Designing a nanobody against a SiaC family protein

The target is a SiaC family regulatory phosphoprotein domain-containing protein from Flavobacteriales, or possibly one domain of it: MAVQINQTDKTPFVHLCSENAQFIFDGIILPEDAVEFFSPITKYIGSYLENPPAESEIICKLEYFNTSASRMLFAMFKAFQDAQHLTKTKVTWYYDEDDDAMEEVAEEFQEILPDLNFVKTPKAFDDLPDLRKLVPVEEG

The starting binder is a 113-residue nanobody: QVQLQESGGGLVQAGGSLRLSCAASGNGVSRRYMGWYRQAPGKEREFVAAIDSRGLTDYADSVKGRFTISRDNAKNTVYLQMNSLKPEDTAVYYCASSYGLYWGQGTQVTVSS

The predicted pose of the binder on its target:
């Protein structure tokens, strides 16, 4: 069963799909309570990682996020790294090539999560993908 | 590798203030996510405050408005200014780097009623 959270002014589009082994985050992460916002995401991923398929994909295009969101994102990535023996996870991290702060965050994640295939994917602003388009349309 | 050394702990009366310092050394410490955690006897270590490479901060609800985290990258030092201290703030305070990958040895803070 997939979980989808619609984008708001302060929170990203989120698509979590265990069937496709695909986890997508697109937008800005500035919730009033980061723990509360991530709670359903953490619960879904926790269940998923008990018996995951052999490969998993996390795709992020995060324009901005605060320090509490950084801590939650790290915890999520750490959970996938800890499960590398069950599922080989690739993280594709899209960001504006001119965003030095986002690049520094990605580089710290790469350094501290060395067993996770964390791929920096800088793009010119106009070339950044709309990750919502990666989600299959509902049956009509 | 990153090494962290806390200082500034001690005994203080309720309502008082303390400033903790965390001297950091190692590769890239000025660009790292830095944080303070605390552990009271018989309890799990809990998040207190964090500051990231951009200088943006976050706090546990129990300390918001009373505690302030800051960093001085020229000195590779992170500070925790603790005001309006309460007995429930009594704990060993730990400096952490990179989301808890590296830890200091801790400094005791005791707040008497």
């Amino acid at each position: 069963m997939a979980v989808q959270i619609n984008q708001t002014d302060k929170t990203p589009f989120v698509h979590l799909c265990s069937e496709n082994a695909q986890f997508i985050f697109d937008g800005i992460i500035l919730p009033e309570d980061a723990v509360e916002f991530f709670s359903p995401i953490t619960k879904y991923i926790g269940s998923y990682l008990e018996n995951p398929p052999a490969e998993s994909e996390i795709i992020c295009k995060l324009e901005y996020f605060n320090t509490s969101a950084s801590r939650m994102l790290f915890a999520m990535f750490k959970a996938f790294q800890d499960a590398q023996h069950l599922t080989k996870t690739k993280v594709t991290w899209y960001y504006d090539e001119d965003d030095d702060a986002m690049e520094e965050v990605a580089e710290e994640f790469q350094e501290i999560l060395p067993d996770l295939n964390f791929v920096k994917t800088p793009k010119a602003f106009d070339d950044l993908p709309d990750l919502r388009k990666l989600v299959p349309v509902e049956e009509g | 590798q990153v090494q962290l050394q806390e200082s500034g702990g001690g005994l203080v009366q309720a309502g008082g203030s303390l400033r903790l310092s965390c001297a950091a050394s190692g590769n890239g410490v000025s660009r790292r996510y830095m944080g303070w955690y605390r552990q009271a006897p018989g309890k799990e270590r809990e998040f207190v405050a964090a500051i990231d490479s951009r200088g943006l901060t976050d706090y546990a609800d129990s300390v918001k408005g009373r505690f302030t985290i800051s960093r001085d990258n020229a000195k590779n030092t992170v500070y925790l200014q603790m005001n309006s201290l309460k007995p429930e703030d009594t704990a060993v305070y730990y400096c952490a780097s990179s989301y808890g990958l590296y830890w200091g040895q801790g400094t005791q803070v005791t707040v008497s009623s």

Residues are numbered sequentially along each chain, not by an antibody scheme. All structures and outcomes here are computed predictions rather than experimental measurements.

The site spans target loop residues Y64, F65 and N66, a helical stretch from T67 to K78, and another from E104 to I112. The binder's CDR1 faces the target's acidic E108 and E111, CDR2 follows the target from Y64 to R71, and CDR3 reaches the hydrophobic F74, F109 and I112. Every mutation is in the binder, and each mutant is compared with the parent sequence, meaning the best design so far.

1. Could I51V + R54V + T57K + S98T strengthen binding to the target? No, predicted binding falls sharply, and the parent sequence stays. In the parent, binder R54 hydrogen-bonds to the backbone of target F65 and rests against target A101, while binder S98 hydrogen-bonds to target E108. Binder I51 and T57 only graze target T67. The mutant has no reliable pose. Valine cannot replace arginine's side-chain hydrogen bond, which may matter, but no mutation is isolated here.

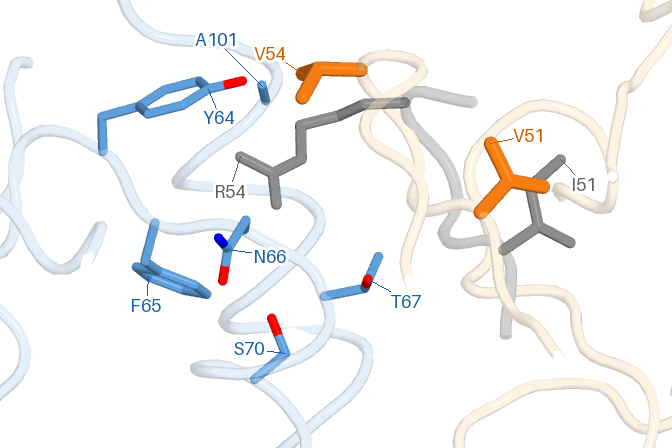
R54V and I51V near target Y64, F65, T67 and A101, with old side chains gray, new ones orange and target residues blue. These views use one predicted model apiece and draw its polar contacts as dashes; only those that persist from model to model count as bonds in the text.

2. What does D52T do to affinity? Predicted affinity drops steeply, so the mutation is discarded. Binder D52, in CDR2, hydrogen-bonds to target T67, and with threonine the complex cannot be modelled confidently. Threonine can form hydrogen bonds too, but its neutral, branched side chain probably cannot reproduce the carboxylate's geometry.

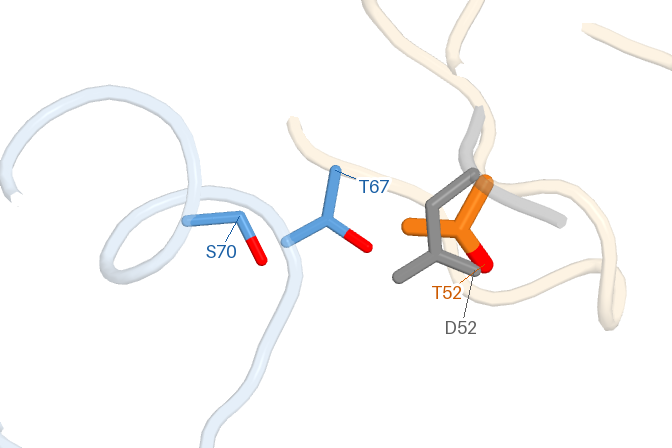
D52T laid onto the parent's pose, beside target T67 and S70.

3. Should L101Y be considered a gain-of-binding mutant? No, it is predicted to lose binding, and the parent is kept. Binder L101, in CDR3, makes a hydrophobic contact with target I112. The mutant's placement is uncertain, so tyrosine's contacts are unknown, but a large ring with a polar tip may fit less well than a compact aliphatic group.

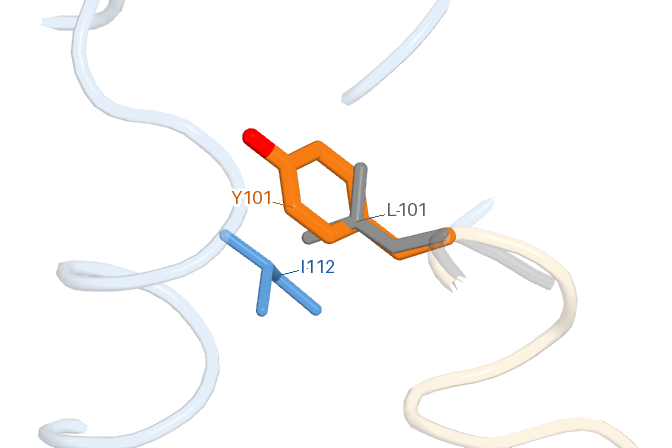
L101Y laid onto the parent's pose, beside target I112.

4. Could R32Y boost binding? Yes, it is predicted to, and this mutant becomes the parent sequence. Binder R32 lies against target E108 and forms a salt bridge with E111. Tyrosine lies against both glutamates and hydrogen-bonds to E111. Elsewhere, binder L101 gains contact with target F74, while binder S98 loses its hydrogen bond to target E108. The extra packing may outweigh the lost polar interactions in this background.

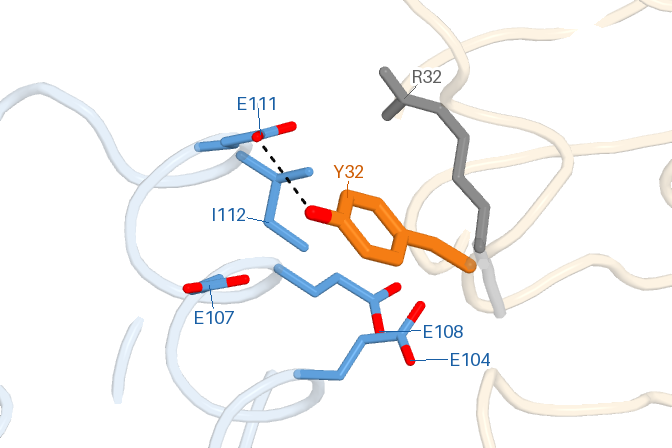
R32Y among target E104, E107, E108, E111 and I112.

5. How does R31H + Y32L + L56A + L101I affect affinity? Predicted affinity decreases greatly, and the mutant, which has no dependable pose, is set aside. In the parent, binder R31 forms a salt bridge with target E111 and binder Y32 hydrogen-bonds to it. Mostly neutral histidine and nonpolar leucine would weaken that polar pairing. Alanine also trims binder L56, which leans on target Y64, and isoleucine reshapes the side chain meeting target F74 and I112. Their separate effects are unknown.

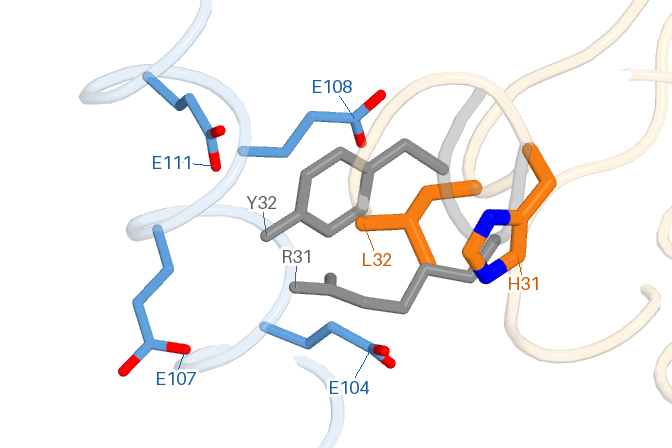
Y32L and R31H near target E104, E107, E108 and E111.

6. Does G28R + Y33I + T57A + L101I count as a gain-of-binding mutant? Yes, it gains predicted binding, and all four mutations carry forward. Binder R28 forms a salt bridge with target E107, where glycine had no lasting contact. Binder I33 keeps tyrosine's packing on target T67 and its backbone hydrogen bond to E108, but not its contact with R71. Binder A57 gives up a faint touch on target T67, and binder I101 meets target F74 but not I112 in this model. Nearby, binder R31 gains contact with target E104, binder R54 replaces L56 against target Y64, and binder S98 bonds to target E108 again. The credit belongs to the set.

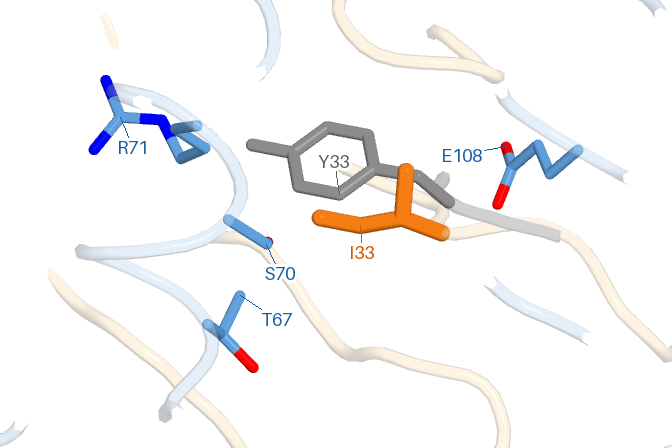
Y33I near target T67, S70, R71 and E108.

7. Might Y32R + A50E + D52Y + S98R tighten binding? No, modelled binding is far weaker, and the parent stands. The mutations replace the binder side chains that hydrogen-bond to target E111 (Y32), T67 (D52) and E108 (S98), and enlarge binder A50, which just brushes target T67 and R71. No convincing pose emerges. Arginine near glutamate looks attractive, but putting larger side chains at 50, 52 and 98 may crowd the interface.

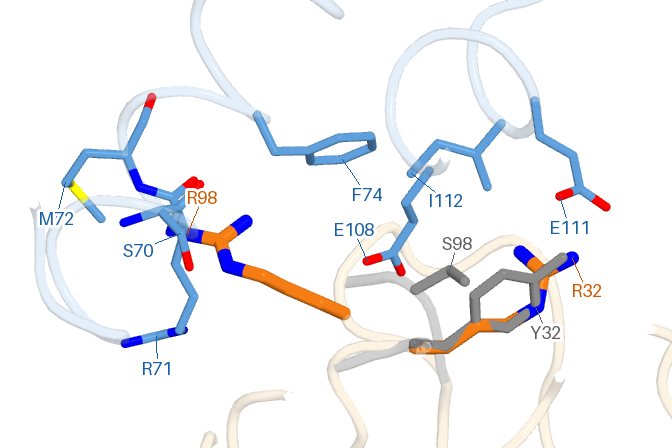
S98R and Y32R laid onto the parent's pose, near target R71, F74, E108, E111 and I112.

8. What is the effect of R28L on affinity? Predicted affinity increases, making this the new parent sequence. Binder R28 loses its salt bridge with target E107, and leucine makes no sustained contact in its place. Meanwhile, binder R31 gains a salt bridge with target E104. CDR1 may settle more favorably, although the contacts do not fully explain the gain. An individual salt bridge can evidently be dispensable.

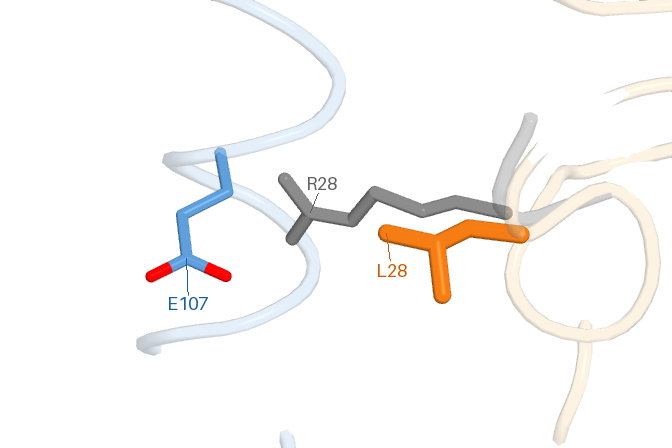
R28L with target E107.

9. Should Y32R + D58T + Y99L be considered a gain-of-binding mutant? No, the predicted loss is large, and nothing is carried forward. Binder D58 sits against target T67 and S68 and forms a salt bridge with R71, which threonine cannot do. Binder Y99 hydrogen-bonds to target S70 and nestles among R71, F74, F109 and I112, and leucine lacks both its ring and its hydroxyl. Binder position 32, facing target E108 and E111, changes too. With no trustworthy pose, the loss cannot be assigned to one mutation.

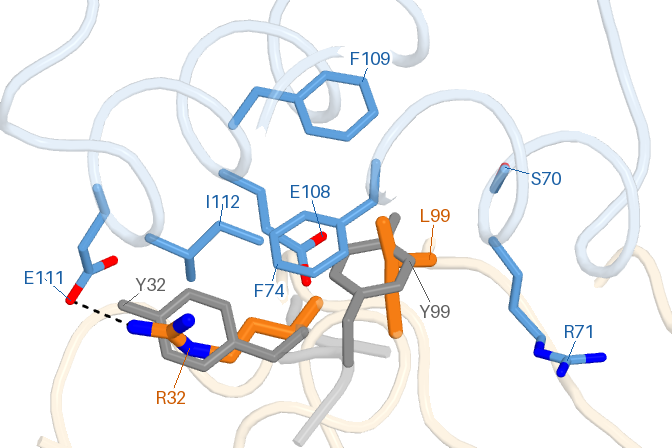
Y99L and Y32R near target S70, R71, F74, E108, F109, E111 and I112.

10. Could Y32W + L56M + D58F improve binding? No, predicted binding is greatly reduced, so the parent remains. The mutant cannot be placed with confidence. Tryptophan removes the hydroxyl of binder Y32, which hydrogen-bonds to target E111, and phenylalanine removes the charge that pairs binder D58 with target R71. Binder L56 bonds to target T67 through the backbone, which methionine could in principle preserve. Added hydrophobic bulk may be a poor exchange for these polar contacts.

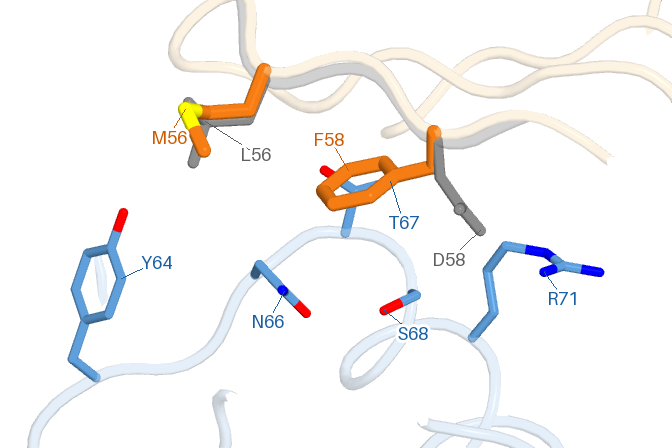
D58F and L56M laid onto the parent's pose, near target Y64, N66, T67, S68 and R71.

11. How does affinity respond to I33R + L56W + D58Y + Y102W? Computed affinity falls a long way, and the mutant is dropped. Binder I33, L56 and D58 all contact target T67, while binder Y102 only skims target I112. Every replacement is larger, and no credible pose results. Crowding around target T67 is plausible, as is a cost from again removing the acidic partner of target R71.

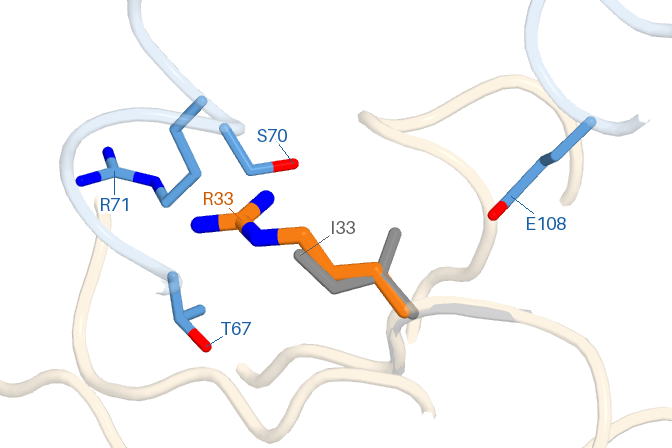
I33R laid onto the parent's pose, near target T67, S70, R71 and E108.

12. Is R54E a gain-of-binding mutant? No, it is predicted to lose much of its binding, and arginine stays. Binder R54 lies on target Y64 and hydrogen-bonds to the backbone of F65. The mutant's pose is unresolved. Glutamate is shorter, oppositely charged and unable to donate a hydrogen bond to a backbone carbonyl, so this target loop seems to prefer a long donor.

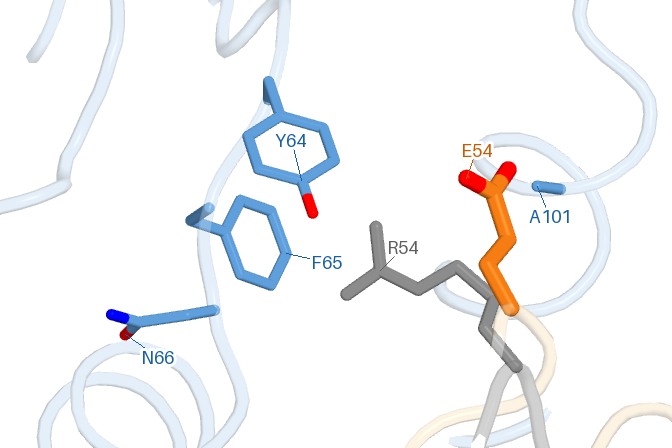
R54E near target Y64, F65, N66 and A101.

13. Could D52T strengthen binding in the current parent sequence? No, predicted binding again drops sharply, and the parent is unchanged. Binder D52 still hydrogen-bonds to target T67, and threonine again leaves no reliable pose. The same result in two backgrounds suggests a local need for aspartate.

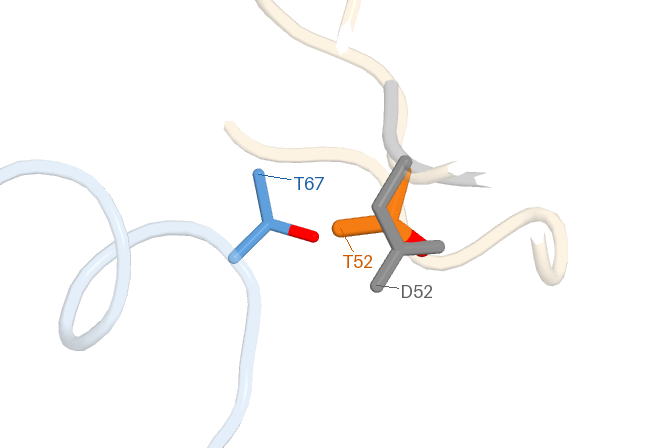
D52T laid onto the parent's pose, beside target T67.

14. What does D52L do to affinity? Predicted affinity decreases steeply, and aspartate is retained. Leucine branches at the same carbon as aspartate, but its side chain cannot hydrogen-bond to target T67, and the modelled complex becomes uncertain. Together with the threonine mutants, this suggests that neither a similar shape nor a hydroxyl substitutes for the carboxylate.

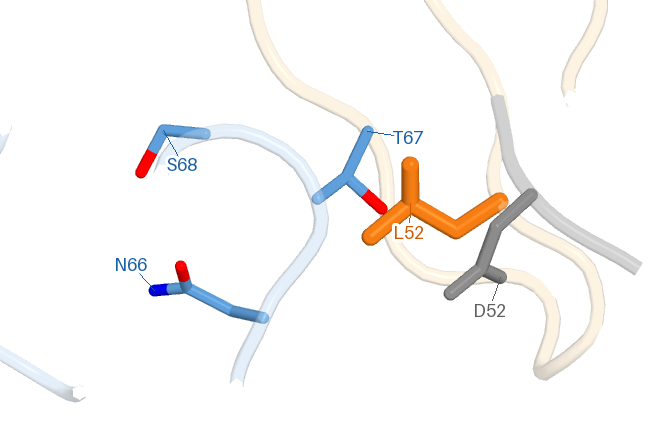
D52L laid onto the parent's pose, near target N66, T67 and S68.

15. Should Y32R + D52N + S98G + I101R be counted as a gain-of-binding mutant? No, it loses heavily in the prediction, lacks a dependable pose and is not kept. Asparagine neutralizes binder D52 beside target T67, and arginine puts a charge where binder I101 now meets hydrophobic target F74 and I112. Either could be costly. The binder's Y32 and S98 hydroxyls, which bond to target E111 and E108 respectively, also disappear, so this mutant alone cannot identify the cause.

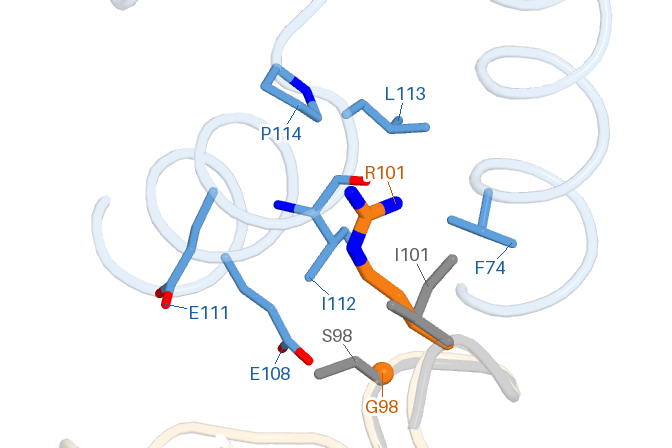
I101R and S98G laid onto the parent's pose, near target F74, E108, E111 and I112.

16. Could Y99F boost binding? No, predicted binding is far weaker, and tyrosine stays. Phenylalanine at this CDR3 position still contacts target S70, R71, F74, F109 and I112, but the hydrogen bond to S70 is gone. Since only a hydroxyl is removed, that group appears important even in a largely hydrophobic setting.

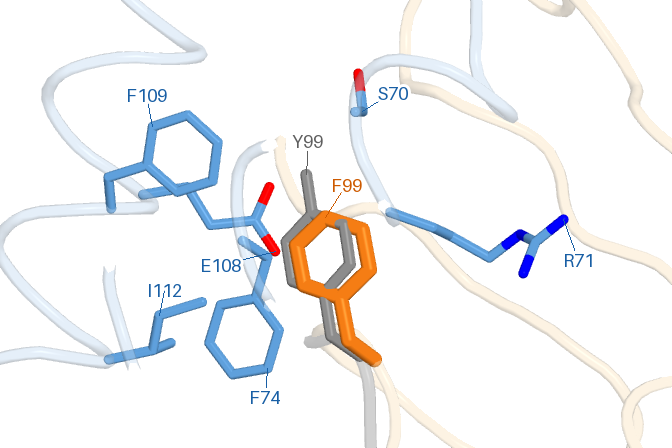
Y99F among target S70, R71, F74, F109 and I112.

17. What effect does Y32R + S98G + I101L have on affinity? Predicted affinity increases, and the mutant becomes the parent sequence. Binder R32 keeps the contact with target E108 and turns the hydrogen bond to E111 back into a salt bridge. Binder G98 gives up serine's bond to target E108 and packing on I112, only grazing these and F74. Binder L101 covers target F74 and I112, as isoleucine did. No single mutation can claim the gain, but mutant 15 shares Y32R and S98G, which points to D52N, I101R or both as its problem.

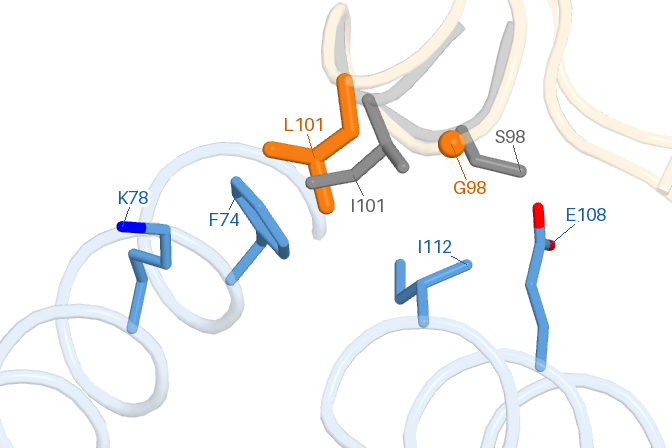
I101L and S98G near target F74, K78, E108 and I112.

Mutant 17 is the best design overall, with a confidently modelled interface and far better predicted binding than the start. Positions 32 and 101 have returned to their original residues, leaving G28L + Y33I + T57A + S98G as the net change.

Its sequence is: QVQLQESGGGLVQAGGSLRLSCAASGNLVSRRIMGWYRQAPGKEREFVAAIDSRGLADYADSVKGRFTISRDNAKNTVYLQMNSLKPEDTAVYYCASGYGLYWGQGTQVTVSS

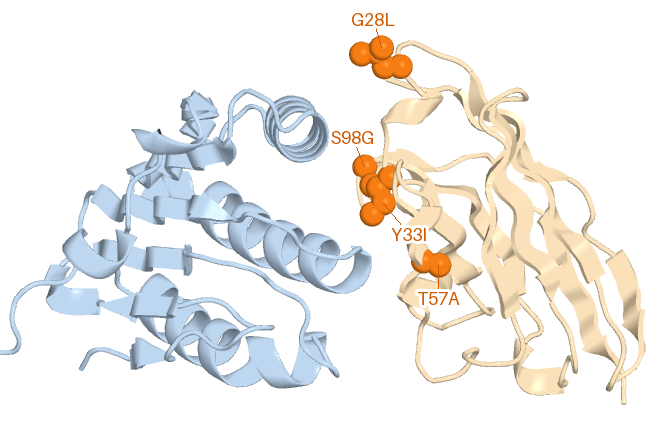
The final complex, with the target pale blue, the binder pale orange and side chains that differ from the start as orange spheres.

What does this target want from a binder? The predictions most clearly favor aspartate at binder 52 for target T67, arginine at binder 54 for target Y64 and the F65 backbone, and tyrosine at binder 99 to pack among target R71, F74, F109 and I112 while bonding to S70. They also favor aliphatic leucine or isoleucine at binder 101, against target F74 and I112. Aspartate at binder 58, paired with target R71, looks worth keeping, though it is only ever changed in combination.

Toward the target's acidic helix, the predictions favor hydrogen-bond donors: arginine at binder 31 for target E104, and arginine or tyrosine at binder 32 for target E108 and E111, depending on the background. Backbone hydrogen bonds link binder 33 to target E108 and binder 56 to target T67, while binder 28 needs no salt bridge and binder 98 can be glycine. The predictions argue against replacing the carboxylate at 52, reversing the charge at 54, removing the hydroxyl at 99 or placing tyrosine at 101, and, less certainly, against adding bulk around target T67.